Researcher: A phenylalanine on a helix, flanked by small alanines, marks this site on the Post-SET domain-containing protein from Solirubrobacterales.

The target, possibly one domain of that protein, is: MESRAERLALNEAAFRVANERAREWEERHQEMETELYLCECGDLSCPERIPLSREAYESVRSDSRRFFCAPGHQITDVETVIERHEHYVVVEKDPEVARLVTETDPRQP

The starting nanobody is: QVQLQESGGGLVQPGGSLRLSCAASGSSISNYAMGWYRQPPGKQREWVATIIWIDTSIYADSVKGRFAISRDNAKNTVYLQMNDLKPEDTAVYYCNAVNRKSESWGQGTQVTVSS

Modeller: All structures and outcomes here are computed, not measured, so real binding may differ. Numbering runs sequentially along each chain, without an antibody scheme.

Researcher: Binder Thr56 rests on target Ala14, Val17 and Ala18. Binder Thr50 grazes target Leu10 and Asn11, while binder Val98 and Lys101 skim the helix around target Arg4. Is p.Thr50Asn/p.Thr56Phe/p.Val98Glu/p.Lys101Ser a good or bad idea for binding?

Modeller: A bad idea; predicted binding drops. The mutant has no reliable placement, and no single change can be blamed.

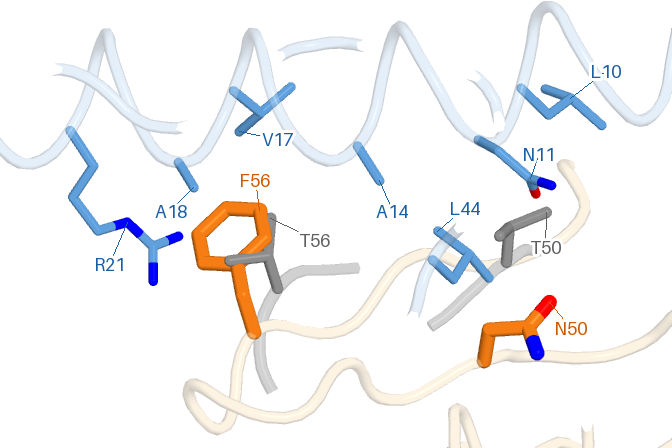
Changes p.Thr56Phe/p.Thr50Asn near target Asn11, Ala14 and Ala18, with old side chains gray, new ones orange and target residues blue. The close-ups each come from a single predicted structure, whose polar contacts are dashed; the text goes by what most predictions agree on, which may be fewer bonds.

Researcher: What is the net effect of p.Thr56Trp alone, at that contact with target Ala14, Val17 and Ala18?

Modeller: A predicted loss. The pose is uncertain, but tryptophan may be too bulky so close to the helix.

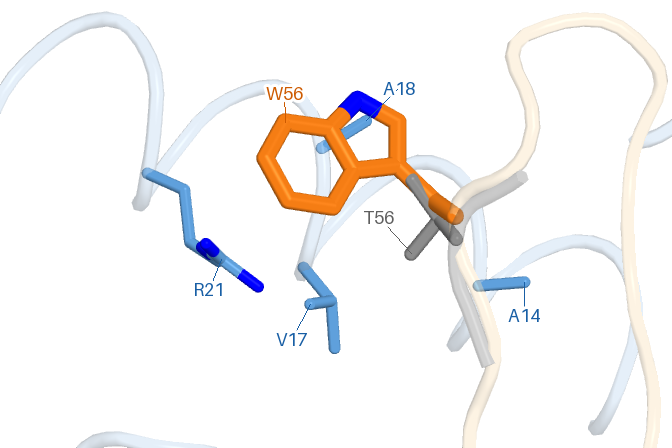
Change p.Thr56Trp near target Ala14, Val17 and Ala18.

Researcher: Binder Ile52, in CDR2, nestles against target Ala14, Phe15 and Leu44. Does p.Ile52Tyr weaken or strengthen the grip?

Modeller: It weakens the modelled grip. No dependable pose emerges; perhaps this hydrophobic patch cannot accommodate a ring tipped with a hydroxyl.

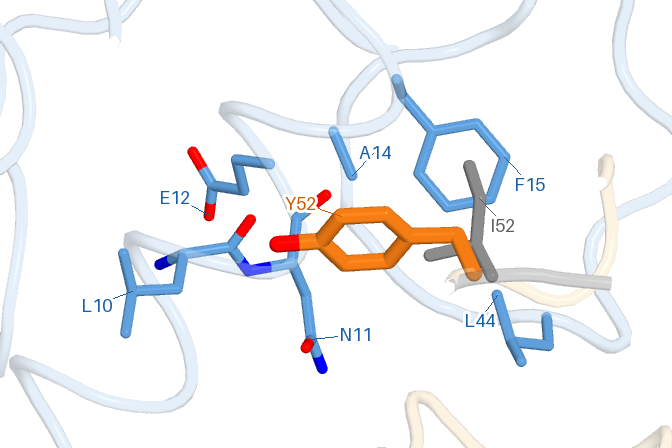
Change p.Ile52Tyr, overlaid on the earlier pose, near target Ala14, Phe15 and Leu44.

Researcher: How does p.Ile52Trp, at the same patch, rank against the running best?

Modeller: Below it in predicted binding. Its contacts are unresolved, but the result suggests that shape matters here as well as hydrophobicity.

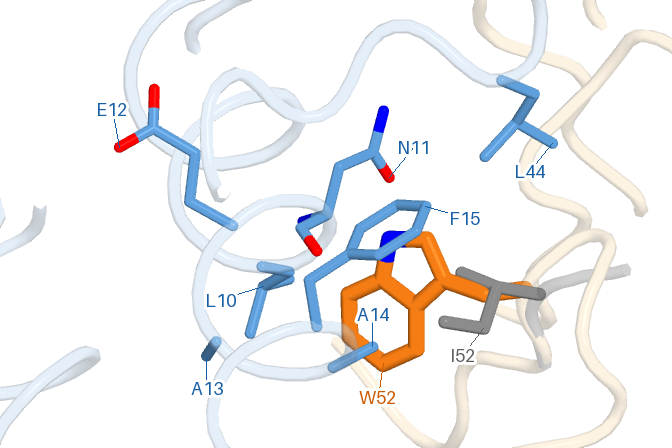
Change p.Ile52Trp, overlaid on the earlier pose, near target Ala14, Phe15 and Leu44.

Researcher: Binder Arg100, in CDR3, forms a salt bridge with target Asp43, touches target Ile75 and makes backbone-mediated hydrogen bonds with target Arg4 and His73. Is p.Arg100Gly a good or bad idea?

Modeller: Neither, really; predicted binding holds steady, and arginine stays. The pose is uncertain, but those side-chain contacts may contribute less than they appear to.

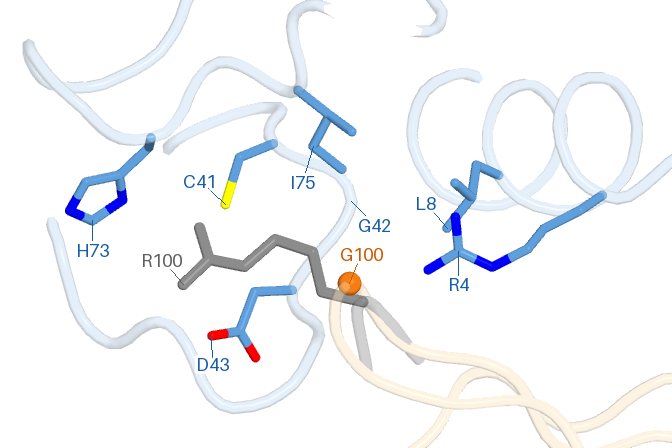
Change p.Arg100Gly near target Arg4, Asp43 and Ile75.

Researcher: Binder Asn96, in CDR3, just brushes target Arg7. What is the net effect of p.Asn96Asp?

Modeller: A loss in computed binding. An acid near arginine looks attractive, and without a trustworthy pose the loss remains unexplained.

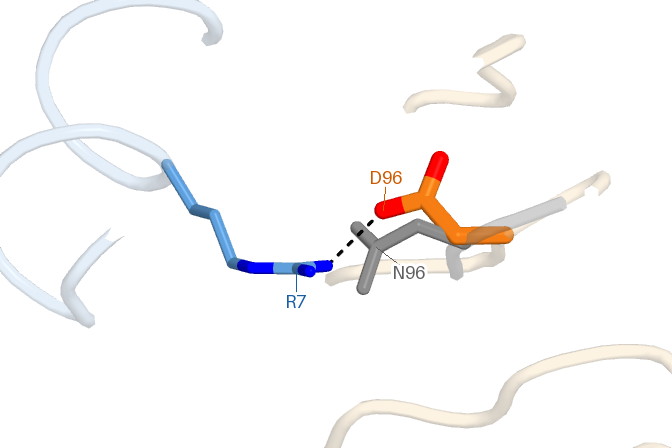
Change p.Asn96Asp near target Arg7.

Researcher: Binder Asn31 and Ser57 graze target Leu44 and Arg21 respectively, binder Ile52 occupies the hydrophobic patch, and binder Glu103 pairs with target Arg7. Where does p.Asn31Tyr/p.Ile52Thr/p.Ser57Pro/p.Glu103Pro rank?

Modeller: Below the running best in the predictions, so the starting design stays. The mutant cannot be placed reliably. Lost packing, a lost salt bridge or backbone strain from proline could each contribute.

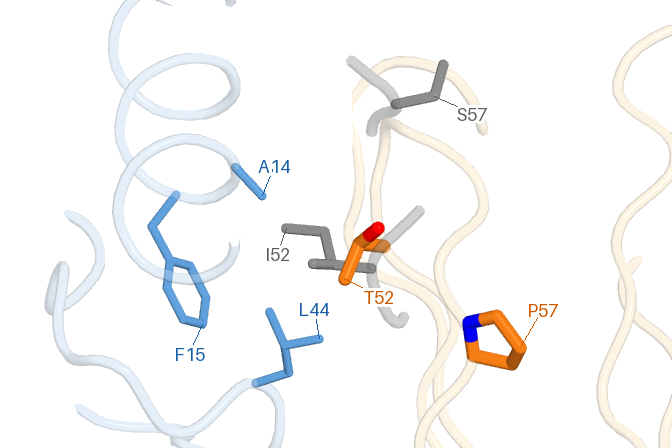
Changes p.Ile52Thr/p.Ser57Pro, shown with target Ala14, Phe15 and Leu44.

Researcher: Binder Trp53, in CDR2, lies against target Phe15 and Leu44. Does p.Trp53Met weaken or strengthen the grip?

Modeller: It greatly strengthens the predicted grip and is carried forward. Methionine only brushes target Phe15 and Leu38, while binder Gln44 gains contact with target Met1. Those contacts hardly explain so large a gain; possibly a slimmer, flexible side chain lets its neighbours settle better.

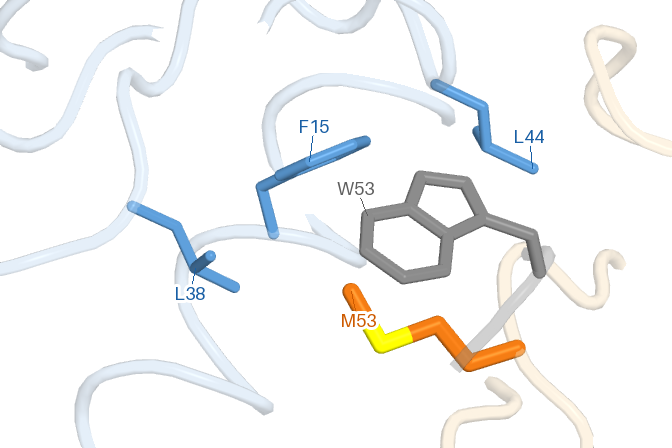
Change p.Trp53Met near target Phe15, Leu38 and Leu44.

Researcher: Binder Val98, in CDR3, now lightly touches target Arg4, Leu8 and Asn11. How does p.Val98Asn rank?

Modeller: Above the running best in predicted binding, so it is kept. The new amide hydrogen-bonds to target Asn11, plausibly giving that polar residue a partner valine could not supply. Binder Arg45 also no longer sits near the like-charged target Arg7.

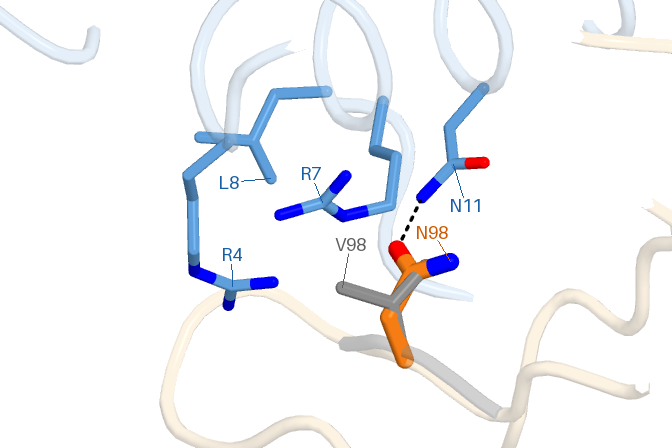
Change p.Val98Asn near target Arg7, Leu8 and Asn11.

Researcher: Binder Arg100 still pairs with target Asp43 and contacts target Arg4, His73 and Ile75. Is p.Arg100Asp a good or bad idea?

Modeller: A bad idea; expected binding drops. The new acid sits near target Asp43. Despite some new contacts elsewhere, binder Asn99 loses its backbone hydrogen bond to target Arg4. Since glycine is tolerated in the starting design, repulsion is a likelier cause than the missing arginine.

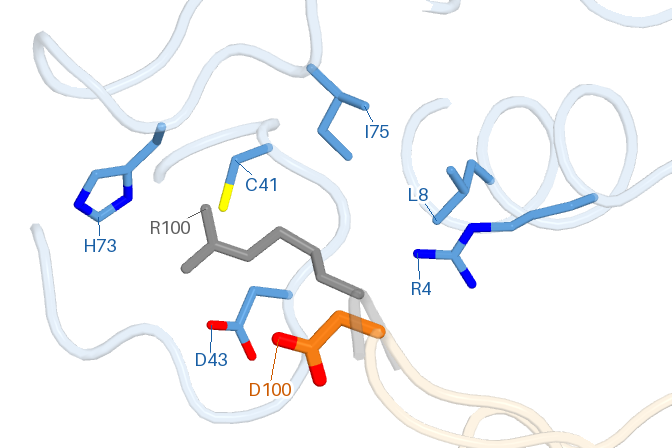
Change p.Arg100Asp near target Arg4, Asp43 and Ile75.

Researcher: Besides that arginine's contacts, binder Tyr32 grazes target Leu44, binder Thr56 meets target Val17 and Ala18, and binder Glu103 bridges to target Arg4 and Arg7. What is the net effect of p.Tyr32Met/p.Thr56Val/p.Arg100Leu/p.Glu103Asp?

Modeller: A predicted gain, and all four are carried forward. Binder Met32 still grazes target Leu44, the valine covers target Ala14 and Ala18, the leucine leans on target Asp43, and the aspartate keeps the bridge to target Arg7. Valine may suit the alanines by replacing a hydroxyl with a methyl, but no change can be credited alone.

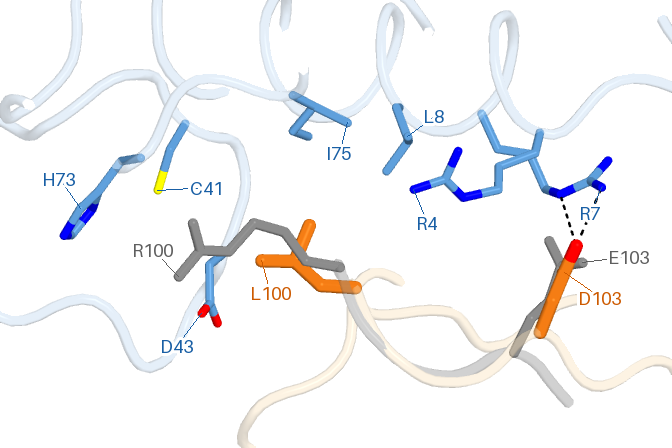
Changes p.Arg100Leu/p.Glu103Asp near target Arg4, Arg7 and Asp43.

Researcher: Binder Asn31, in CDR1, now rests on target Ser45. Does p.Asn31Ala weaken or strengthen the grip?

Modeller: Neither; the modelled grip is essentially unchanged, and asparagine stays. Alanine only skims target Leu44 and Ser45, suggesting this contact matters little.

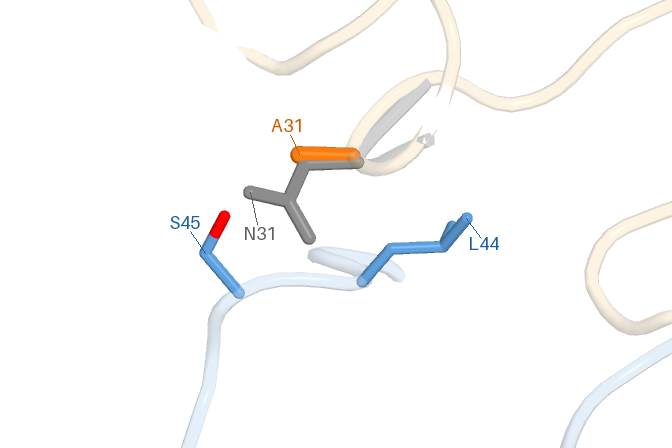
Change p.Asn31Ala near target Leu44 and Ser45.

Researcher: Binder Ser30 brushes target Leu44 and binder Asn31 meets target Ser45, while binder Ile52 holds the hydrophobic patch and binder Asp103 pairs with target Arg7. How does p.Ser30Arg/p.Asn31Gln/p.Ile52Leu/p.Asp103Asn rank?

Modeller: Far below the running best in predicted binding, with no credible pose. Altered branching at position 52 and the lost charge at 103 are suspects, though neither is isolated.

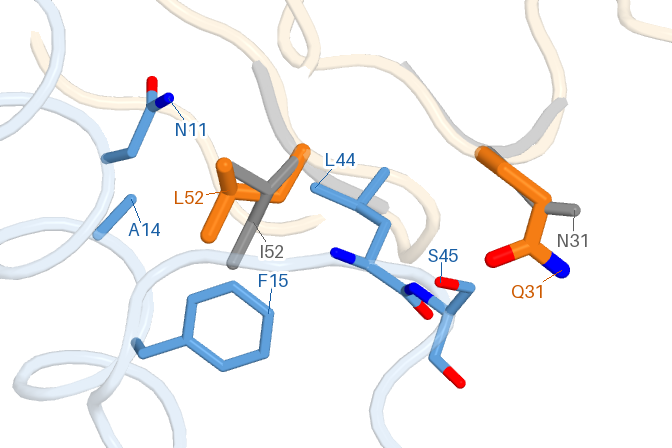
Changes p.Ile52Leu/p.Asn31Gln, overlaid on the earlier pose, near target Phe15, Leu44 and Ser45.

Researcher: Binder Ala33, in CDR1, lightly contacts target Asn11 and Leu44. Is p.Ala33Lys a good or bad idea?

Modeller: A bad idea; predicted binding falls sharply. The placement is unreliable, but a long, charged side chain probably lacks room and might repel target Arg7.

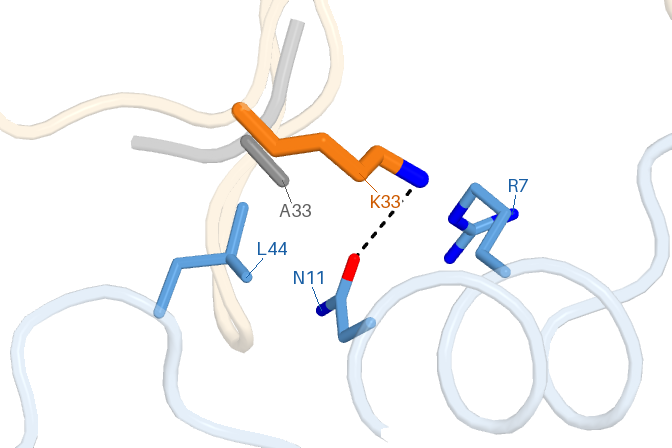
Change p.Ala33Lys near target Arg7, Asn11 and Leu44.

Researcher: In CDR2, Ile52 holds its patch, Asp55 makes a backbone hydrogen bond to target Arg21, and binder Val56 covers target Ala14 and Ala18. Binder Ile58 contacts target Leu10, Ala13, Ala14 and Thr104. What is the net effect of p.Ile52Leu/p.Asp55Gly/p.Val56Thr/p.Ile58Ser?

Modeller: A large predicted loss, with no dependable pose. Making this nonpolar face more polar and loosening the loop with glycine could both hurt, but the effects cannot be separated.

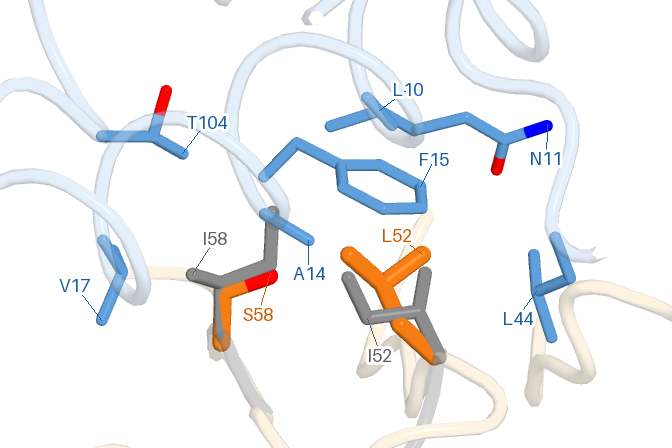
Changes p.Ile52Leu/p.Ile58Ser, overlaid on the earlier pose, near target Leu10, Ala14, Phe15 and Thr104.

Researcher: Does p.Ile52Thr alone, where isoleucine touches target Ala14, Phe15 and Leu44, weaken or strengthen the grip?

Modeller: It greatly weakens the computed grip. Threonine retains only target Ala14, and binder Asp55 loses its bond to target Arg21. Binder Met53 and Ile54 pick up target Leu44 and Phe15 respectively, apparently without making up for isoleucine's nonpolar fit.

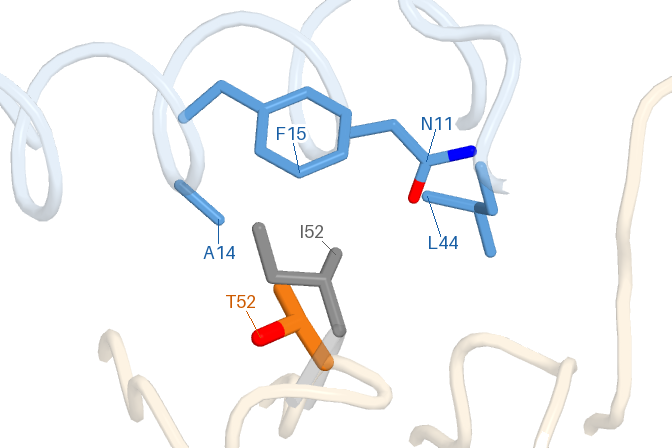
Change p.Ile52Thr near target Ala14, Phe15 and Leu44.

Researcher: Which design is best overall?

Modeller: The one carrying p.Tyr32Met/p.Trp53Met/p.Thr56Val/p.Val98Asn/p.Arg100Leu/p.Glu103Asp. It is predicted to bind far better than the start, with a confidently modelled interface.

Its sequence is: QVQLQESGGGLVQPGGSLRLSCAASGSSISNMAMGWYRQPPGKQREWVATIIMIDVSIYADSVKGRFAISRDNAKNTVYLQMNDLKPEDTAVYYCNANNLKSDSWGQGTQVTVSS

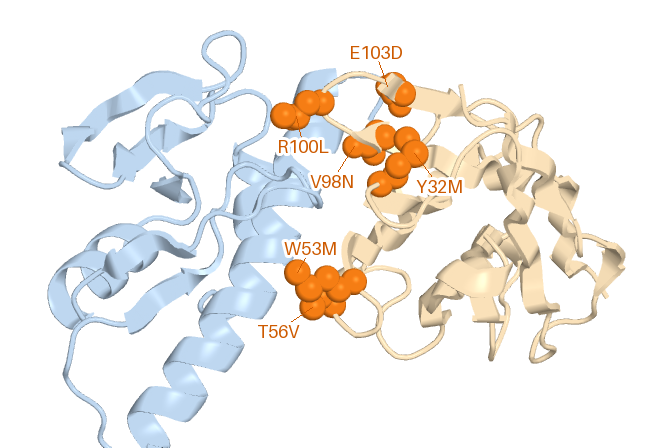
The final complex, with the target pale blue, the binder pale orange and side chains that differ from the start as orange spheres.

Researcher: What does this target want from a binder?

Modeller: The predictions favor moderately sized nonpolar side chains in CDR2. Binder Ile52 fits target Ala14, Phe15 and Leu44, and methionine clearly beats tryptophan at 53. Binder Val56 and Ile58 cover the helix's alanines, though their individual contributions are untested.

On the polar side, they favor binder Asn98 as a partner for target Asn11. The best design also keeps an acid at binder position 103 against target Arg7, alongside framework Tyr37 and Trp105. Binder position 31 tolerates alanine, and 100 need not be arginine.

The binder changes they discourage are aromatics or threonine at 52, tryptophan at 56, lysine at 33, and aspartate at 96 or at 100, where it faces target Asp43.